The target is endoribonuclease L-PSP from Agaricomycetes.

Target sequence: MASVQKINSDENPKHTHILSHATKVPGLIFLSGQTPVGQDGKVVAGGIKEHTAQCITNLGNVLKAAGSSWENVVKVNVYLKNMDDFGSMNEVYEKLLPAPKPARTCIQAAKLPNDVDVEIEAIAAY

Starting minibinder sequence: QEERLKLTSEDKQTIAIVEVFAEDNPEIKELLKKIKNPDTMLRALREFRKNKGFSVAKLAKILRKYIKEEQ

Modelled complex:
């Protein structure tokens, strides 16, 4: 079996009883989905634009802890509570992620943890 | 030399977030113009990042604080 590292960032809330922020195998890092929470575990104030920025920041913290960066992300999944937020989410996503953009899927989820309006997960190379 | 602050990757990320917020929030644009000293601006941005969680309301509060400091 290839080696597996379990990685957590001190900059994000930890839930190590049930997940690691990322797992790292040779060549690839799999990041847990991030909701728009601050370090205190509470959803940040505002709407979808603030929440998208927070999710992207939270993933960035984990990427750094795993020895990677947004430039090395190969796949993103975006989960929206309401697909009507697609345009507003994309405005933030486009500006915050470096070009060229990774592969992406975006879907509307029936319900997200804490009934949040967005969750984002990623897979990265390193 | 003082015009070329050494920015970390975290500083650059914070700047990008602030720019996103400023585009849709004229209050933020106006507050940003009122901080003239680059060192003061960098301290405000770093305080914004230290308060884990990015919101327009928190940004406005922090910017108003540092505007007073420059006076």
């Amino acid at each position: 079996m290839a080696s597996v590292q379990k990685i957590n960032s001190d900059e994000n809330p930890k839930h190590t009883h049930i997940l690691s922020h990322a797992t790292k195998v040779p060549g690839l890092i799999f990041l847990s989905g991030q909701t728009p929470v601050g370090q205190d575990g509470k959803v940040v104030a505002g709407g979808i634009k603030e929440h998208t920025a927070q999710c992207i920041t939270n993933l960035g913290n984990v990427l750094k802890a795993a020895g990677s960066s947004w430039e090395n992300v190969v796949k993103v999944n975006v989960y929206l509570k309401n697909m009507d937020d697609f345009g507003s989410m994309n405005e933030v996503y486009e500006k915050l992620l470096p070009a060229p953009k990774p592969a992406r899927t975006c879907i509307q989820a029936a319900k997200l943890p804490n009934d949040v309006d967005v969750e984002i997960e990623a897979i990265a190379a390193y | 030399q003082e015009e070329r602050l050494k920015l970390t990757s975290e500083d650059k990320q914070t700047i990008a977030i602030v720019e996103v917020f400023a585009e849709d929030n004229p209050e933020i644009k106006e507050l940003l113009k009122k901080i003239k000293n680059p060192d003061t601006m960098l301290r405000a941005l770093r305080e914004f990042r230290k308060n884990k969680g990015f919101s327009v309301a928190k940004l406005a509060k922090i910017l108003r604080k540092y505007i007073k400091e420059e006076q």

The structures and binding outcomes described here all come from computational prediction, and none is measured.

The first mutant changes N to G at position 51 of the binder, in helix 3, where the asparagine has no stable contact with the target. The result is a predicted loss against the starting design, which remains the baseline. G51 just grazes target Q39. The contacts do not explain the loss, though glycine's flexibility may weaken the helix.

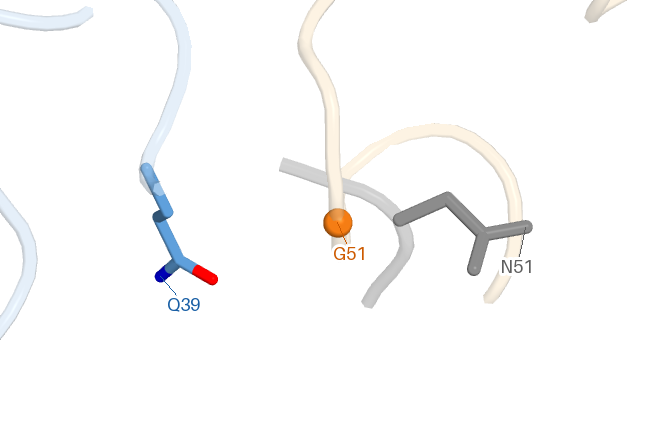
N to G at position 51 near target Q39, with the old side chain in gray, the new one in orange and target residues in blue. Each close-up shows one of several predicted models, with close polar atoms joined by dashes; the text follows the consensus of the predictions, so the two can differ.

In helix 1, binder F21 rests against target E50. Changing F to L at position 21 gives a predicted loss, and the mutant cannot be placed on the target with confidence. Leucine is also hydrophobic, but it may be a poor substitute for a broad, flat ring lying along the glutamate's carbon chain.

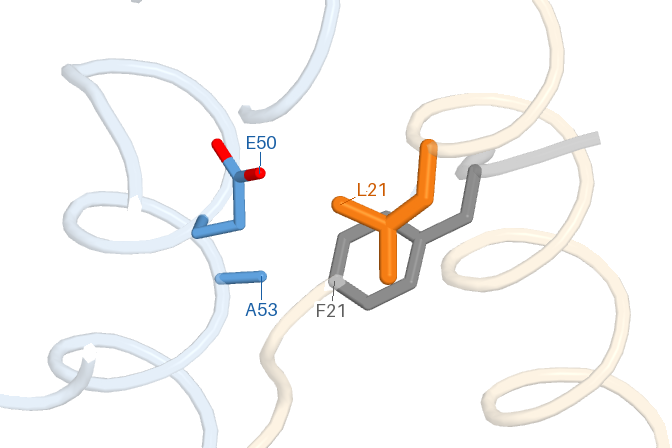
F to L at position 21, with target E50 and A53.

The next mutant combines R to K at position 4, T to I at position 14, F to W at position 48 and A to P at position 57. None of the original residues touches the target consistently. A predicted loss follows, again without a reliable docked structure. The binder's own fold may be disturbed, but no single change can be blamed.

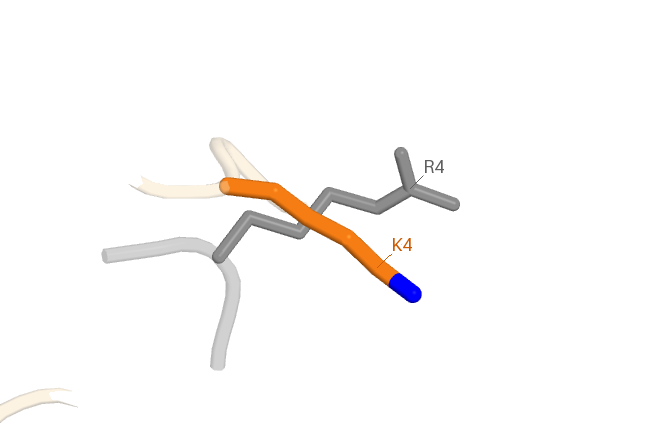
R to K at position 4, with no target residue near enough to draw.

Three changes come together: A to G at position 16, G to N at position 53 and F to I at position 54. Binder A16 grazes target L96, and G53 brushes target G38, V44 and Q54. Binder F54, in the loop before helix 4, leans on target T57 and forms a backbone hydrogen bond with target Q54.

This mutant brings a predicted gain and becomes the baseline. I54 keeps the hydrogen bond and nestles against target A53, Q54 and T57, while G16 and N53 make only light contact. Binder Q13 now meets target L96, binder R49 meets target T57, and binder K52 lies closer against target E11. A compact, branched side chain may let the loop sit more snugly on the target helix, although position 54 is not tested alone.

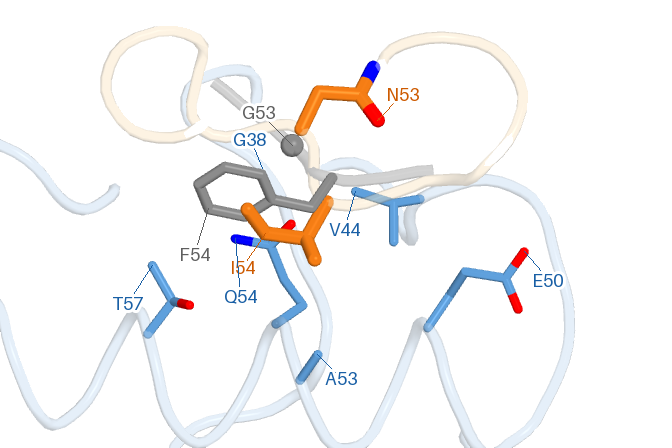
F to I at position 54 and G to N at position 53, with target V44, A53, Q54 and T57 among the residues drawn.

Another mutant carries E to P at position 3, S to M at position 9, K to G at position 52 and K to E at position 68. Binder E3 and K68 have no lasting target contact, and S9 skims target E71. Binder K52 lies against target E11 and Q39, with a salt bridge to E11 and a backbone hydrogen bond to target Q54.

Predicted binding is essentially unchanged, so the baseline stays. G52 retains only the backbone bond. M9 reaches target E71 and binder N53 settles on target V44, while binder I54 leaves target A53. Either the lysine's salt bridge is worth little or the new contacts compensate for it.

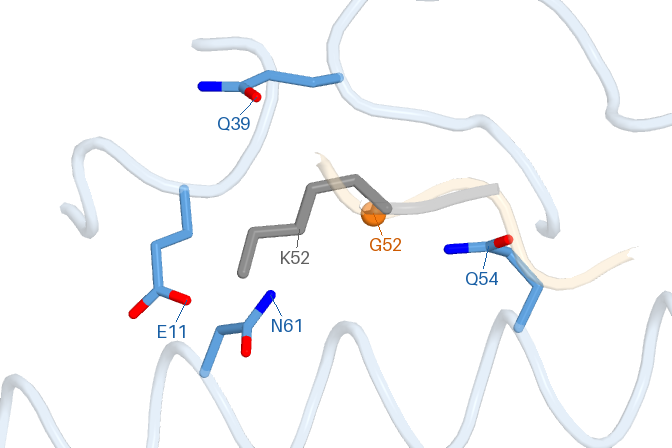
K to G at position 52, with target E11, Q39, Q54 and N61.

Binder V20, in helix 1, sits against target V92 and K95. A lone change of V to I at position 20 yields a predicted gain and is carried forward. I20 has the same partners, and its extra carbon probably fills more of the nonpolar surface formed by the valine and the lysine's stem. The gain comes even though binder K52 loses its backbone bond and binder I54 lifts away from target T57.

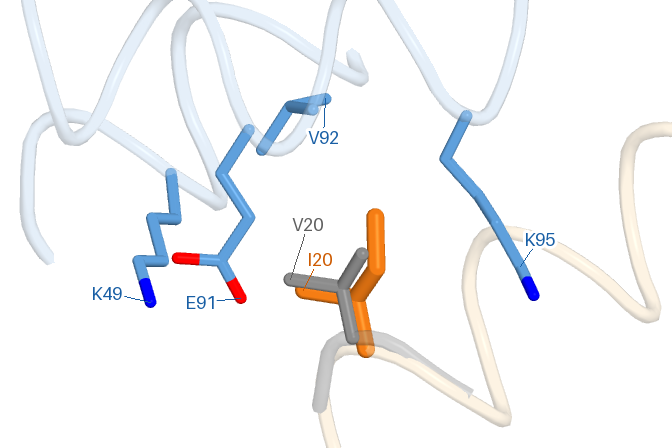
V to I at position 20, with target K49, E91, V92 and K95.

The following mutant changes E to K at position 19, I to L at position 20, F to N at position 21 and N to L at position 53. In the baseline, E19 lies along target K95 in a salt bridge, I20 covers target V92 and K95, F21 covers target E50, and N53 grazes target V44 and Q54. The predicted loss is large, and no dependable binding arrangement emerges. Plausibly, K19 repels target K95 while the changes at 20 and 21 spoil the neighboring hydrophobic fit, but their shares cannot be separated.

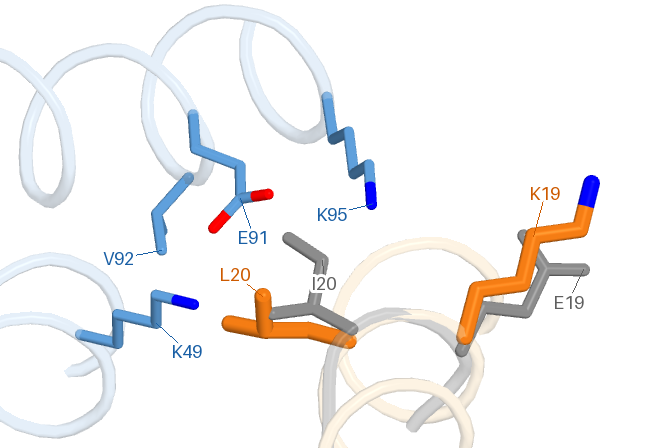
I to L at position 20 and E to K at position 19, with target K49, E91, V92 and K95.

Next come E to R at position 10, F to M at position 21 and K to F at position 52. These replace, in order, a salt bridge to target K64, the ring on target E50, and the lysine touching target E11 and Q39. Together they produce a large predicted loss. R10 bonds with target E11 and N61 but brings its positive charge close to target K64, and M21 has no steady partner. F52 touches target E11 and N61 and makes the backbone bond to target Q54, while binder Q13 and R49 lose their contacts. The new interactions apparently cannot repay those surrendered.

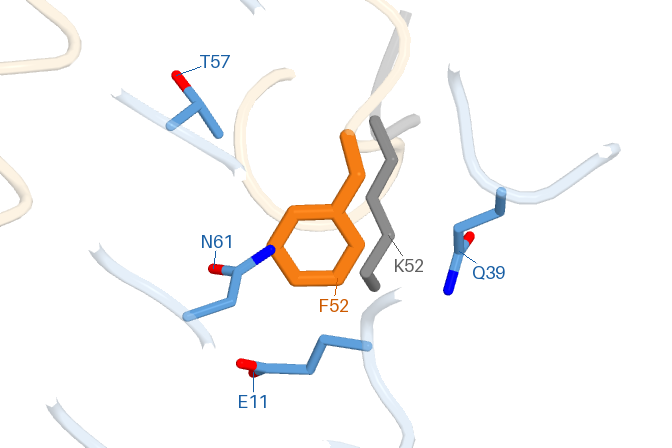
K to F at position 52, with target E11, Q39, T57 and N61.

A further mutant joins E to P at position 10, F to L at position 21, R to H at position 49 and I to V at position 54. Binder E10 pairs with target K64, and F21 lies on target E50. Binder R49 rests on target T57 and hydrogen-bonds to target N61, while I54 contacts target A53 and Q54.

Here the predicted loss is large. L21 still touches target E50, and V54 keeps the isoleucine's contacts and adds target E50, but P10 and H49 engage nothing consistently. Binder I17 and D24 also lose close contact with target A53 and K49. The missing polar links are likely contributors, and proline may distort helix 1.

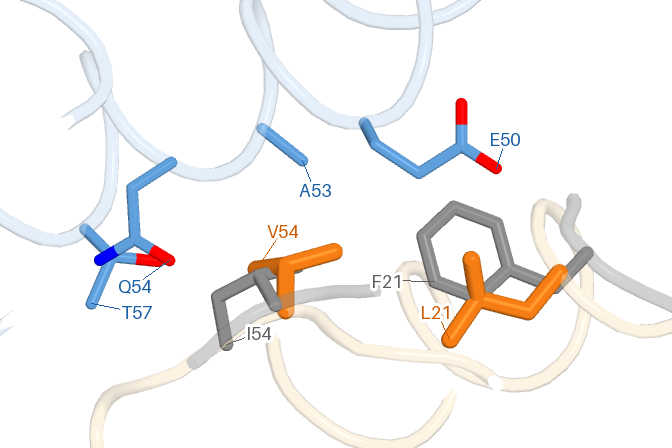
I to V at position 54 and F to L at position 21, with target E50, A53, Q54 and T57.

Two loop changes are paired: K to I at position 52 and N to H at position 53. The lysine contacts target Q39 and forms a salt bridge with target E11, and the asparagine skims target V44 and Q54. The pair registers a predicted loss. H53 settles on target V44, but I52 only brushes a mostly polar patch, and binder R49 moves near the like-charged target K64. A branched hydrophobic residue may suit these surroundings poorly.

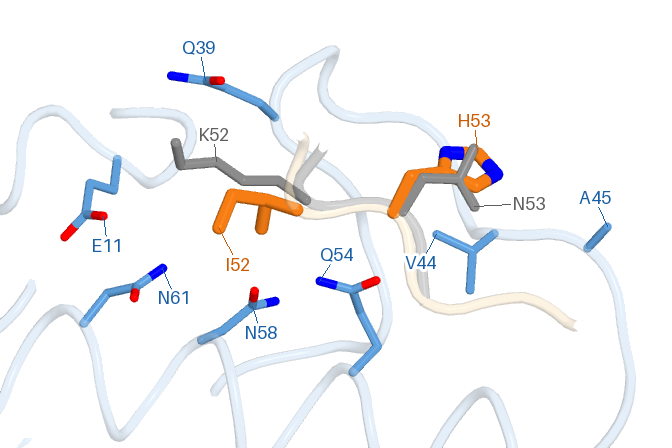
K to I at position 52 and N to H at position 53, with target E11, Q39, V44 and Q54 among the residues drawn.

The next set is E to A at position 10, E to A at position 19, E to D at position 23 and I to R at position 54. Binder E10 and E19 form salt bridges with target K64 and K95, E23 sits near the equally negative target E91, and I54 fits against target A53 and Q54. A large predicted loss results, with the binder's placement left uncertain. The alanines cannot form salt bridges, D23 is still acidic, and arginine puts a long, charged side chain in a compact site. Any of these could contribute.

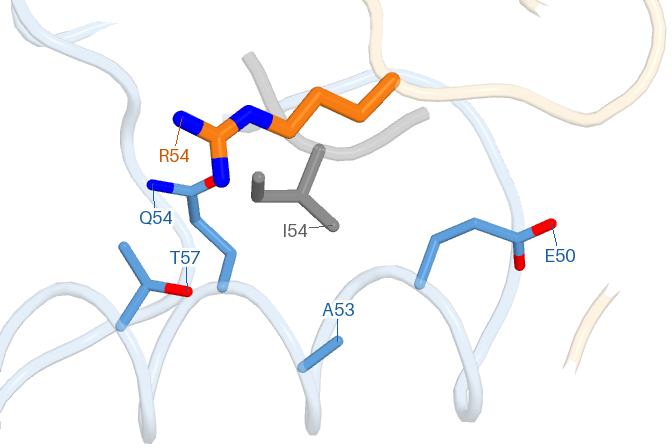
I to R at position 54, with target E50, A53, Q54 and T57.

Another mutant changes F to R at position 21 and I to Y at position 54, replacing the residues that lie on target E50 and on target A53 and Q54. It shows a large predicted loss and finds no trustworthy position on the target. Arginine could in principle pair with target E50, but the ring's shape may matter more than charge. Tyrosine may also be too bulky at 54.

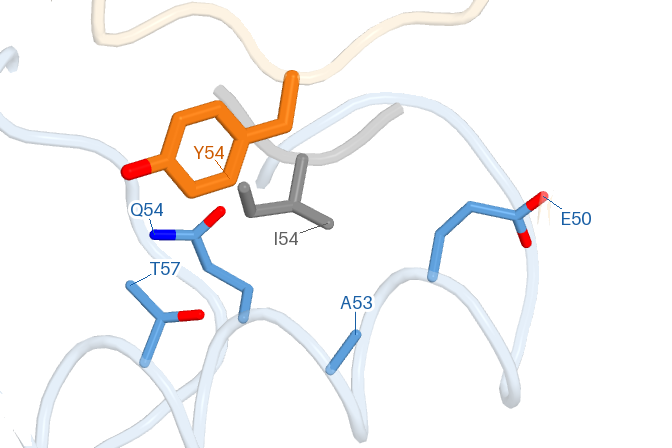
I to Y at position 54, with target E50, A53, Q54 and T57.

Four changes are then combined: T to N at position 8, E to K at position 23, K to G at position 52 and Y to F at position 66. Binder T8 and Y66 have no regular target contact, E23 faces target E91, and K52 touches target E11 and Q39.

The combination earns a predicted gain and is the new baseline. K23 turns a likely repulsion into a salt bridge with target E91. G52 restores the backbone bond to target Q54, and binder I54 returns to target T57. Binder R49 takes over the salt bridge with target E11, despite lying near target K64. The charge reversal is an attractive explanation, since G52 also appeared in a mutant with no net effect, but it is not isolated.

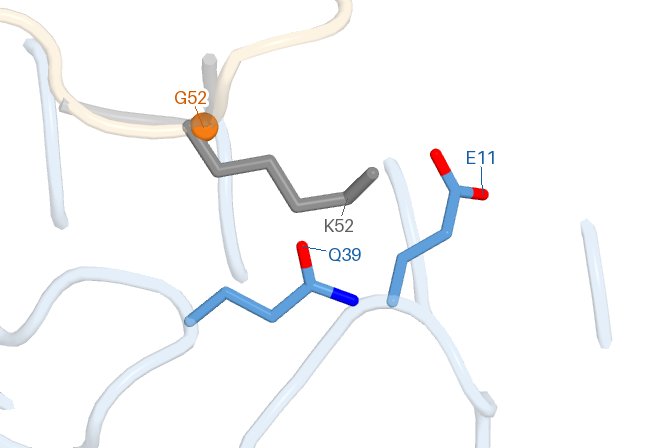
K to G at position 52, with target E11 and Q39.

At the binder's N terminus, Q1 makes no lasting contact. Changing Q to G at position 1 leaves predicted binding about level, and the change is not kept. G1 is just as detached, as might be expected of a loose chain end.

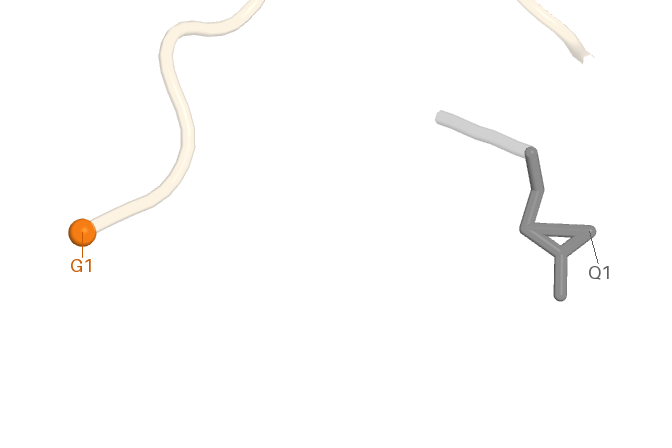
Q to G at position 1, with the old binder laid onto the new pose and no target residue near enough to draw.

The next mutant pairs N to T at position 51 with A to P at position 57. Binder N51 now grazes target Q39, while A57, near the start of helix 4, has no steady partner. The outcome is a predicted gain, and both changes enter the baseline. T51 still only grazes target Q39, P57 rests on target A45, and binder R49 gives up its salt bridge with target E11. Proline is often tolerated in a helix's first turn and may stiffen this segment while adding a nonpolar contact. It also appeared in an earlier predicted loss, however, so its value may depend on the changes around it.

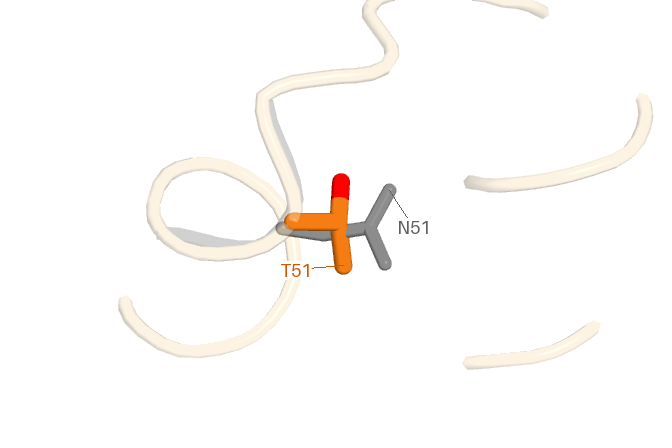
N to T at position 51, with no target residue near enough to draw.

Binder S9 has no stable target contact in this baseline. With S to M at position 9, there is neither a clear predicted gain nor a loss, and the baseline stands. M9 reaches target E71 and P98, but binder Q13 leaves target L96, so one contact may simply be traded for another.

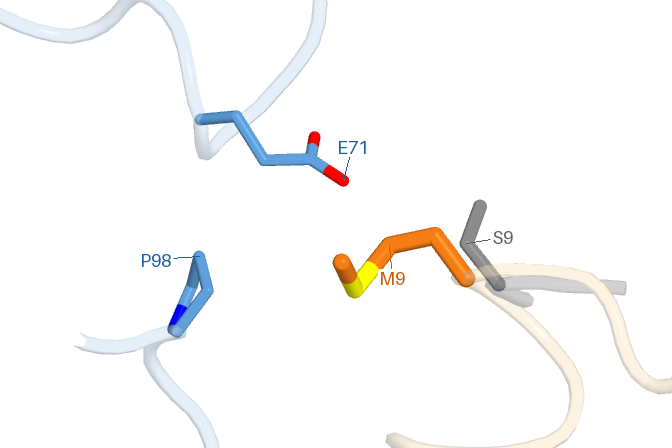
S to M at position 9, with target E71 and P98.

The best design is this baseline, which has a confidently modelled interface and a large predicted gain over the start. It differs from the start by N8, G16, I20, K23, T51, G52, N53, I54, P57 and F66.

Its sequence is: QEERLKLNSEDKQTIGIVEIFAKDNPEIKELLKKIKNPDTMLRALREFRKTGNISVPKLAKILRKFIKEEQ

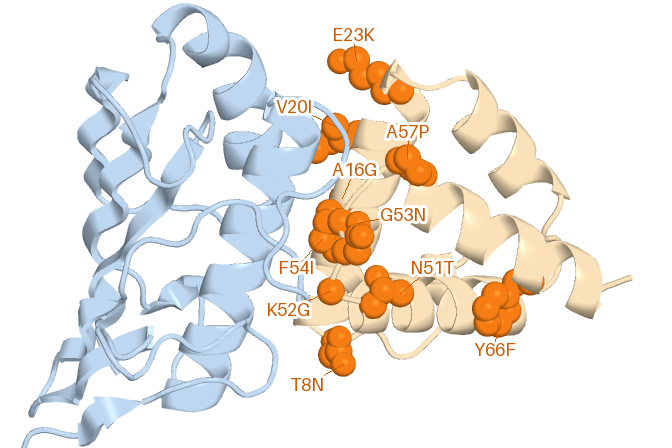
The final complex, with the target in pale blue, the binder in pale orange and the side chains that differ from the start as orange spheres.

The predictions favor a binder whose helix 1 presents a hydrophobic face edged with complementary charges. Binder I17 lies on target A53 and L96, isoleucine outperforms valine at 20 against target V92 and K95, and F21 covers target E50. Around them, acidic residues at binder positions 10, 19 and 24 meet target K64, K95 and K49, and a lysine at 23 meets target E91.

The rest of the favored interface runs from helix 3 into helix 4. Binder R49 reaches target T57 and N61, glycine suffices at 52 for a backbone bond to target Q54, and a compact, branched residue at 54 fits target A53, Q54 and T57. Binder N53, S55, V56 and P57 lie along target V44, A45 and E50.

The predictions disfavor glycine at 51, and every mutant that replaces F21, removes the acid at 10 or 19, or puts arginine or tyrosine at 54 shows a predicted loss. Most of those changes are seen only in combination, so the firmest preferences are the ones tested singly: isoleucine over valine at 20, phenylalanine over leucine at 21, and asparagine over glycine at 51.